Target, a DUF427 domain-containing protein from an unclassified Novosphingobium: MRSSGFLTRPEYRIDLVPLPVVVQARTPSRLIAATRHALRLDEQNHEPVVYFPSASVDLTALVPMPGRTTHCPYKGDARYWALSEAPDVPVAWSYPQVYPEVAGIAGMIAFYAERIAVSL

Starting design, a 68-residue minibinder: MSRYEQVYELVSGEIRSRGDFRLFRRLLALNESGDPEAFDRLFDLIKRAARNPRKRRAALSILARARP

Folding the sequences together gives this model.
Amino acid sequence: MRSSGFLTRPEYRIDLVPLPVVVQARTPSRLIAATRHALRLDEQNHEPVVYFPSASVDLTALVPMPGRTTHCPYKGDARYWALSEAPDVPVAWSYPQVYPEVAGIAGMIAFYAERIAVSL
Amino acid sequence: MSRYEQVYELVSGEIRSRGDFRLFRRLLALNESGDPEAFDRLFDLIKRAARNPRKRRAALSILARARP
């Protein structure tokens, strides 16, 4: 992994908050994920992001985008997924390996709110 | 319309300094391509340089939407 951004900015705020309620991710036609074990990630200057355990996600609805990778100095390298019916448009991401400060989201999946409705 | 196109439309006319406008365009493009270090710099630039408070708040809200 590249060096952690927390080494140079230890004051950077990311908080992980367990959500012990049913949380769902949906398209108009499909339930993509449902769990009682989601985490809310609160990051400075960002709206909260809900992360789903990978086991709670219906991977038959998604296709990986293996050529798409981005780097966050605080979370790691992101991998992306599209809906299987629209394989060129990313709808989800995951960080397979993360820095210790965000260990709880390793391998979990989050969704773009513009494309996937997340509800509590 | 992408969130980055929306931000451009809201605040491009609100940034008066030529230097700030060039930086805005560069940071917007870097952010759009997924460079997360550009996000905080773009956020801060809009906060200090976009003069219209309603358009500034709207642009910052759009940028902050759920993302990696």

The site consists mostly of target loops, flanked by strands. From helix 3 of the binder, D40 forms a salt bridge with target R9 and a hydrogen bond to N45, F39 lies against N45 and H46, F43 against N45, and P36 against P73. Binder A64, in helix 4, touches H46 and makes a backbone hydrogen bond with E47. In the binder's tail, R67 rests on H46 and P68 sits among the target aromatics Y80, W93 and Y112. Binder R3 and R65 both pair with target E114.

Nothing here is measured in a lab: all structures are predicted, and each effect is judged from the computed interface. Each step mutates the reference, meaning the best design so far, and is compared with it. Mutated positions always belong to the binder, and the residues they contact belong to the target.

Step 1 changes E to Q at position 37, D to H at 40 and A to F at 66. This variant is predicted to be a much weaker binder than the reference. It cannot be placed reliably on the target, so its contacts are unknown. E37 has no steady partner, but histidine gives up the charge that pairs D40 with R9, and phenylalanine may crowd the spot where A66 skims V49 and W93.

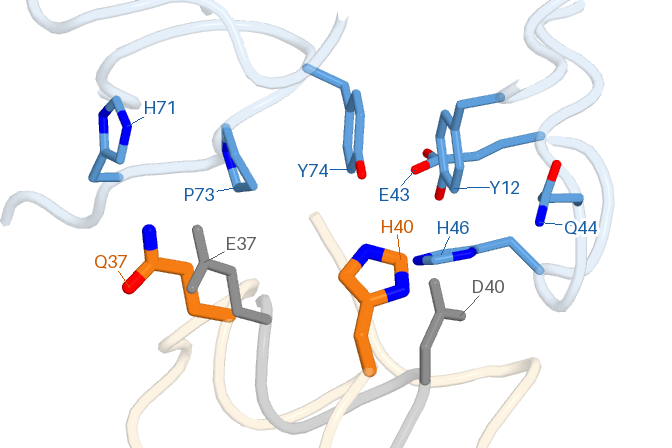
D40H and E37Q near target Q44, H46 and Y74, with old side chains gray, new ones orange and target residues blue. Here and below, any dashes link polar atoms that lie close in one sampled model; only those that persist from model to model count as bonds in the text.

Step 2 introduces S to Q at position 33, F to V at 39 and P to E at 68, and the binder becomes far weaker in the prediction. Its placement is uncertain. S33 only grazes T70, so likelier causes are the lost ring against N45 and H46 and the charge brought into P68's aromatic surroundings.

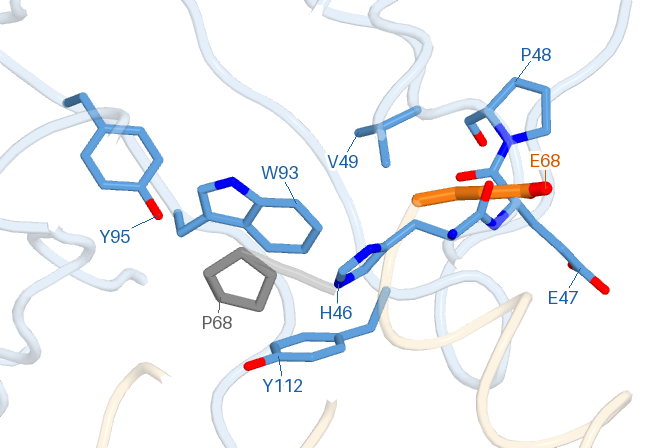
P68E laid onto the earlier design's pose, with target W93, Y95 and Y112.

Step 3 makes Y to F at position 4 and F to H at 39. Predicted affinity is much higher than the reference's. Position 4 has no steady contact before or after. H39 lies against N45 and H46 as the phenylalanine does, and adds a hydrogen bond to the backbone of N45. A ring with polar nitrogens plausibly suits this polar loop, although the mutations are not tested separately. Both are carried forward in the new reference.

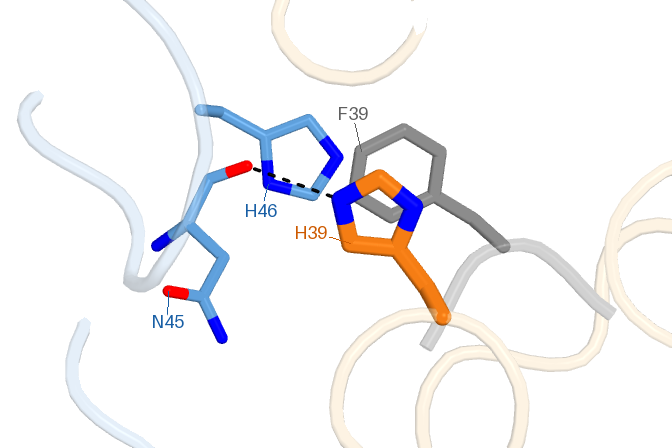
F39H with target N45 and H46.

In comparison to this reference, step 4, carrying D to R at position 40 and A to E at 66, shows a large loss of predicted affinity. No dependable binding mode emerges. D40, which now hydrogen-bonds to Q44 as well, gives way to a positive charge facing R9, while E66 would bring a negative one near E47 and E114. Either repulsion could be responsible.

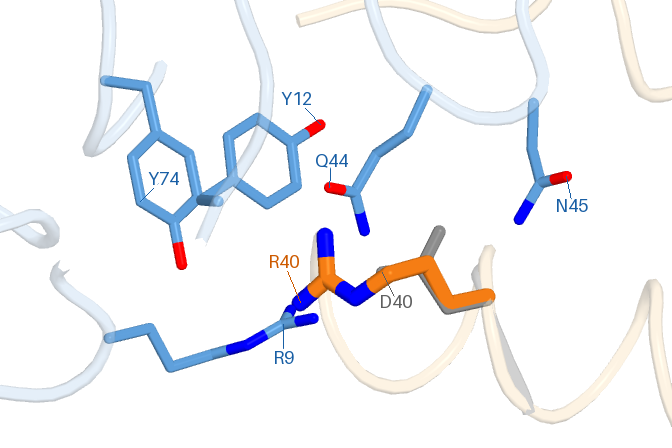
D40R laid onto the earlier design's pose, with target R9, Q44 and N45.

What step 5 does, with D to Q at position 40 and F to L at 43, is sharply reduce modelled binding. The complex is too uncertain to read. Glutamine can hydrogen-bond but cannot replace the salt bridge to R9, and leucine offers N45 no flat face.

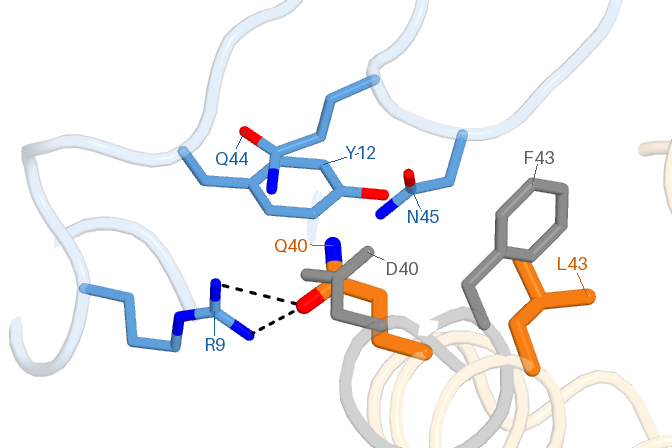
D40Q and F43L with target R9, Q44 and N45.

The step 6 variant, F to Y at position 43, R to K at 67 and P to D at 68, is predicted to bind much more weakly than the reference. Y43 still touches N45, and K67 settles on H46, which R67 only brushes in this reference. D68 stays among the aromatics and hydrogen-bonds to Y80 and Y112. Elsewhere, binder H39 and R65 gain contacts with H46 and E47, while P36 loses one with Y74. These contacts do not explain the drop, though partly burying a charge may be costly.

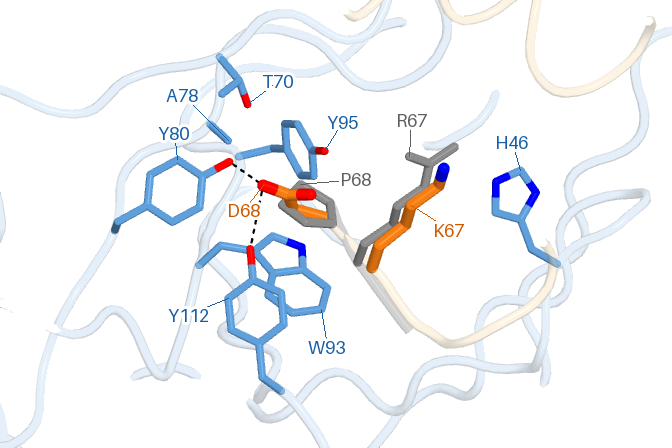
P68D and R67K with target H46, Y80, W93 and Y112.

Once step 7 introduces D to E at position 40, F to L at 43 and R to K at 67, expected binding becomes far weaker. The longer E40 keeps R9 and Q44 but loses the hydrogen bond to N45. L43 still meets N45 and K67 hydrogen-bonds to H46, while binder A64 slips off H46. Keeping the charges is evidently not enough in this combination.

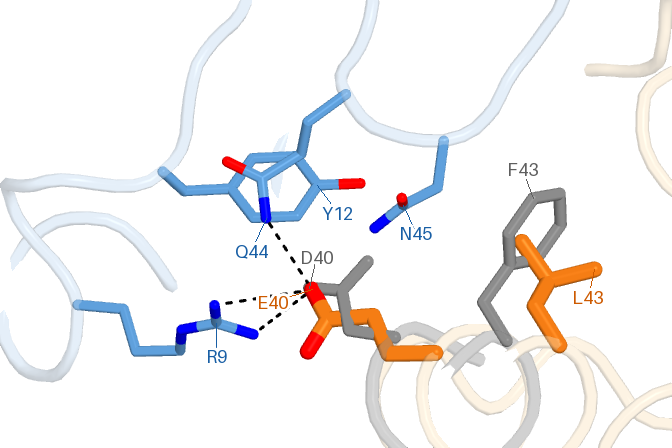
D40E and F43L with target R9, Q44 and N45.

For step 8, E to R at position 37 and F to M at 43, predicted affinity is lower than the reference's. E37 lies at the fringe of R9, whereas R37 presses against it, setting two positive charges side by side. M43 keeps the N45 contact, and binder R67 gains a hydrogen bond to H46. Repulsion is a reasonable explanation, but the missing ring at 43 may contribute.

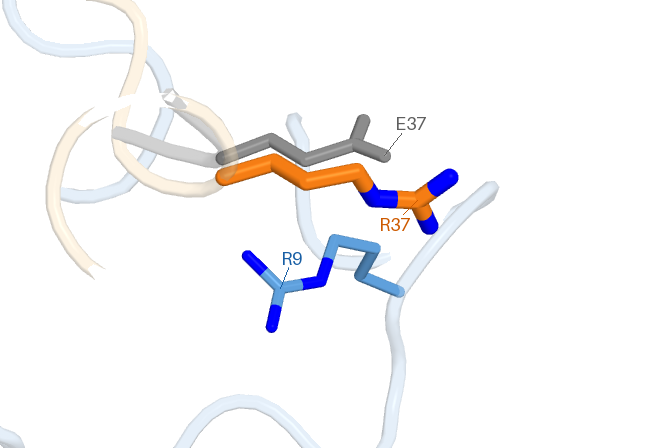
E37R with target R9.

Against the reference, step 9, with H to T at position 39, D to S at 40 and P to L at 68, shows a steep fall in computed affinity. The prediction finds no convincing placement. The shorter threonine and serine probably cannot reproduce the bonds of H39 and D40 around N45 and R9, and the tail loses its rigid proline too.

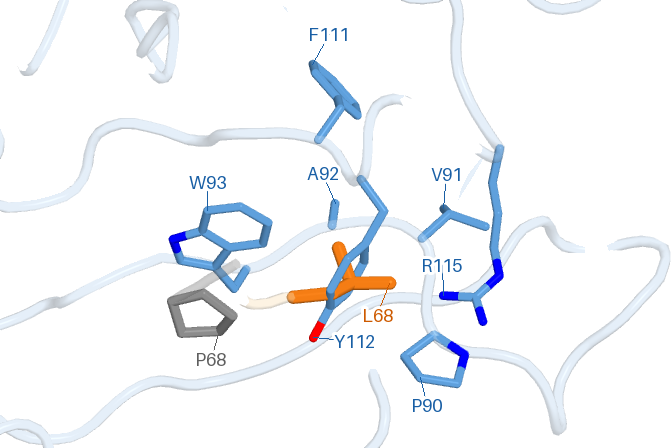
P68L laid onto the earlier design's pose, with target W93, F111 and Y112.

The effect of step 10, E to F at position 37, F to L at 43 and A to G at 64, is to cut predicted binding heavily. Where this variant sits is unclear. It removes an acid near R9, the ring on N45 and the methyl group beside H46. Glycine may also loosen the backbone that bonds to E47.

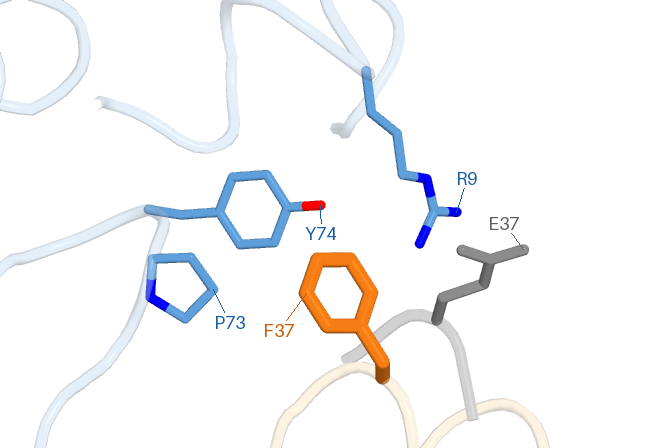
E37F with target R9, P73 and Y74.

The step 11 variant, L to A at position 30, P to H at 36 and A to V at 50, is predicted to be a stronger binder than the reference. Positions 30 and 50 have no steady target contact in either form. H36 keeps the proline's contacts with P73 and Y74 and also reaches C72. Fuller coverage of that loop may explain the gain, though the other two mutations could act through the binder's fold. All three are carried forward. In this new reference, binder E37 also forms a salt bridge with R9.

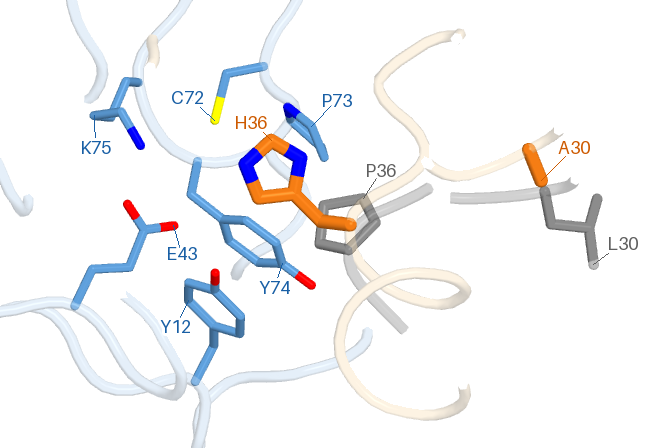
P36H and L30A, shown with target C72, P73 and Y74.

With step 12's F to Y at position 43, R to E at 65 and R to K at 67, the binder becomes much weaker in the model. Y43 and K67 retain their contacts with N45 and H46. The visible change is at 65, where arginine lies along E114 in a salt bridge and glutamate merely brushes E47. An acid seems poorly matched to these two acidic residues.

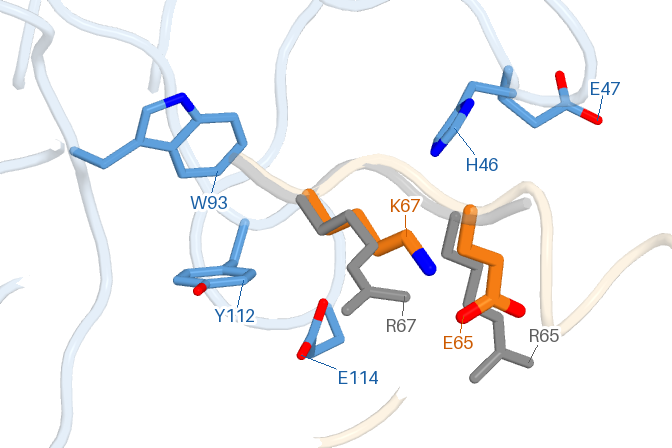
R67K and R65E with target H46, E47 and E114.

For step 13, F to Y at position 43, R to M at 67 and P to L at 68, computed affinity is far below the reference's. Y43 stays on N45, but the tail rearranges. M67 leaves H46 and makes a backbone hydrogen bond to Y112, and binder A66 moves against W93 and Y112. L68 keeps only Y112, losing Y80 and W93, which suggests that proline fits this aromatic cluster better.

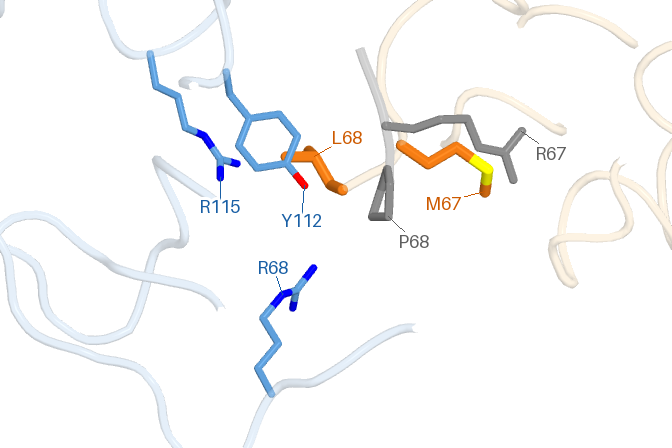
P68L and R67M, with the old binder laid onto the new pose, and target R68, Y112 and R115.

In comparison to the reference, step 14, carrying S to N at position 2, E to D at 5 and S to G at 12, shows essentially no change in predicted affinity. None of these positions, in or just before helix 1, touches the target steadily before or after. The reference stays as it is.

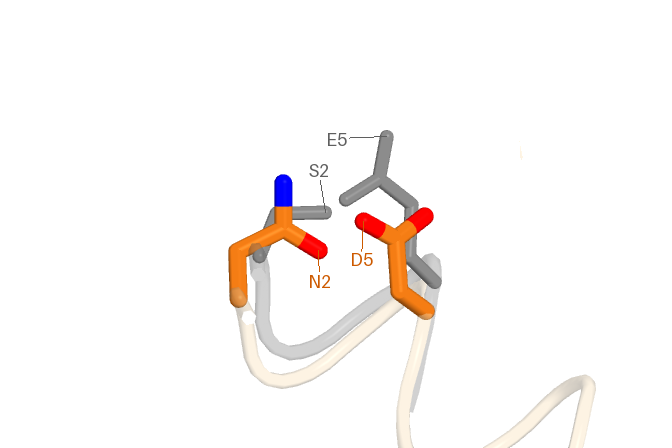
S2N and E5D, with no target residue close enough to be drawn.

What step 15 does, through F to H at position 43 and A to P at 64, is greatly weaken predicted binding. No trustworthy arrangement is found. Histidine makes the ring on N45 smaller and more polar. Proline lacks an amide hydrogen and may distort helix 4 just where its backbone meets E47.

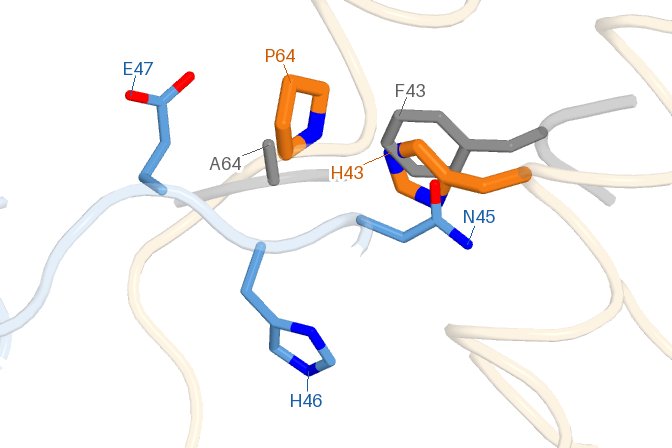
A64P and F43H with target N45, H46 and E47.

The step 16 variant, E to N at position 37, F to K at 43 and A to R at 64, is expected to be a far weaker binder than the reference. N37 gives up the salt bridge to R9. R64 keeps the backbone bond with E47 but loses alanine's close fit against H46. K43 stays on N45 and hydrogen-bonds to its backbone, and binder H39 gains a bond to H46, but these additions apparently do not compensate.

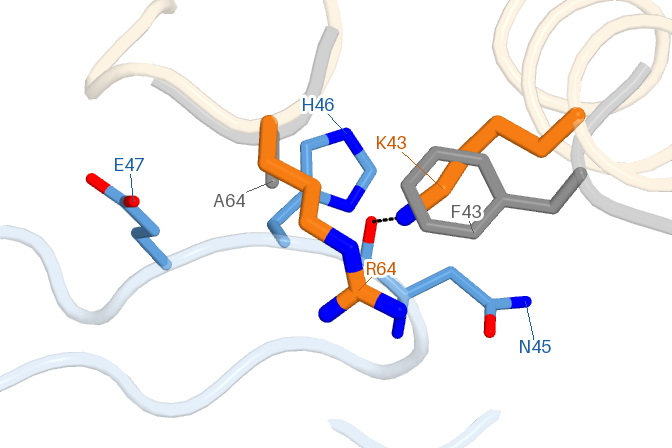
A64R and F43K with target N45, H46 and E47.

Once step 17 brings in H to L at position 39, F to L at 43 and A to V at 66, modelled binding becomes much weaker. V66 makes firmer contact than alanine with V49, W93 and A113, and L43 remains on N45. L39, however, loses N45 and scarcely reaches H46. Binder H36 also loses Y74, D40 its bond to Q44, and R65 its close fit along E114, suggesting a shift across the interface.

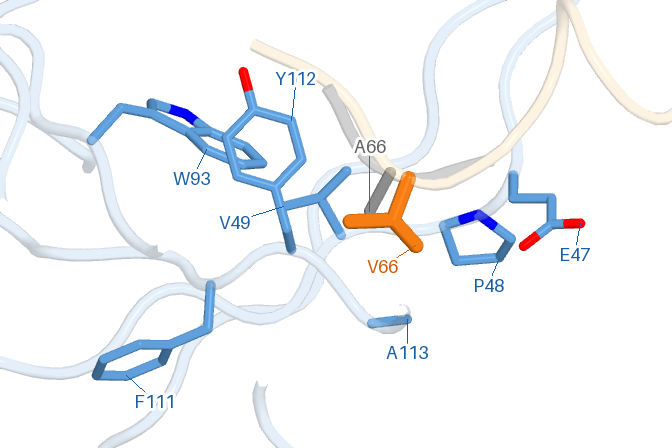
A66V with target V49, W93 and A113.

For step 18, R to N at position 3, R to Y at 65 and R to V at 67, predicted affinity is far lower than the reference's. Both salt bridges to E114 disappear, as N3 offers only a hydrogen bond and Y65 lies against E47 instead. V67 trades its close fit on H46 for a backbone hydrogen bond, and binder H39 loses H46. The loss of charge pairing is a likely contributor.

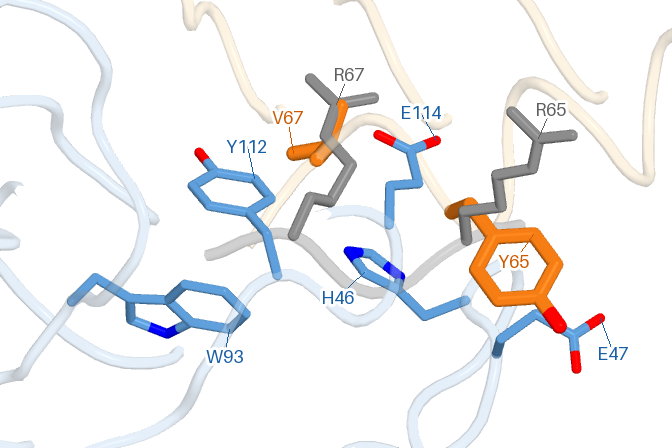
R65Y and R67V with target H46, E47 and E114.

Relative to the reference, step 19, with F to L at position 43 and R to K at 67, shows a large loss of computed affinity. L43 still touches N45 and K67 still touches H46, so the contacts do not account for it. The flat phenyl and guanidinium groups may fit better than their replacements. The same pair appears in step 7, so that loss need not come from its mutation at 40.

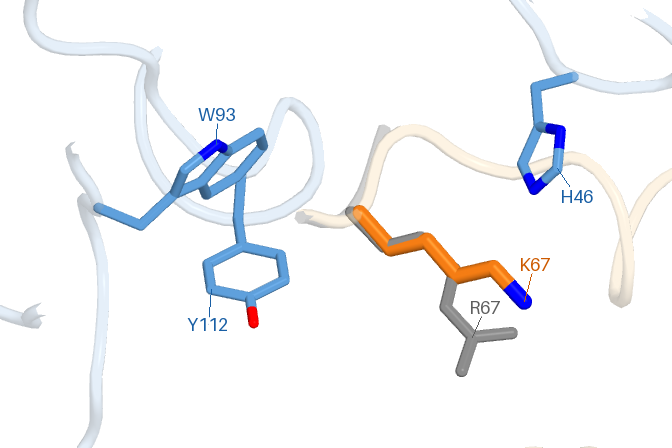
R67K with target H46, W93 and Y112.

The best design overall is the reference from step 11, which has a confidently modelled interface and is predicted to bind far more strongly than the start. It carries Y to F at position 4, L to A at 30, P to H at 36, F to H at 39 and A to V at 50.

Final design: MSRFEQVYELVSGEIRSRGDFRLFRRLLAANESGDHEAHDRLFDLIKRAVRNPRKRRAALSILARARP

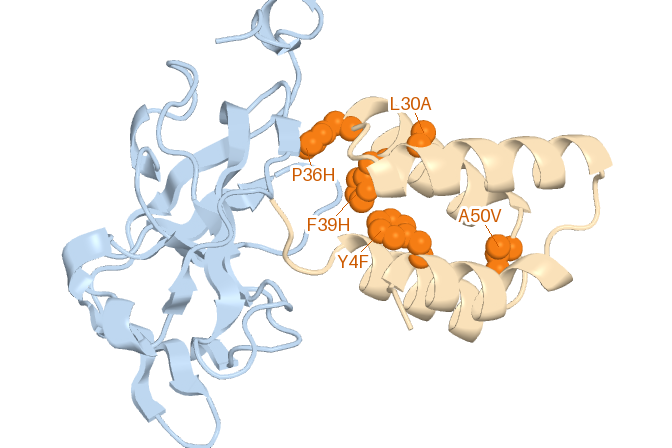
The whole final complex, with the target pale blue, the binder pale orange and side chains that differ from the start as orange spheres.

The predictions favor a binder that holds the target's Q44 to E47 loop from both helix 3 and the end of helix 4. That means histidine at 39 to bond to the N45 backbone, aspartate at 40 to join R9, Q44 and N45, phenylalanine at 43, and a small alanine at 64. Around this core they favor histidine at 36 against C72 to Y74, glutamate at 37 beside R9, arginines at 3 and 65 for E114, arginine at 67 on H46, alanine at 66, and proline at 68 among Y80, W93 and Y112.

They disfavor positive charge facing R9, acids in the tail, aliphatic side chains at 39, and even conservative replacements at 43 and 67. Extra hydrogen bonds do not guarantee better predicted binding. Because every step combines mutations, these preferences are inferences from groups of changes, and no single position's contribution is established.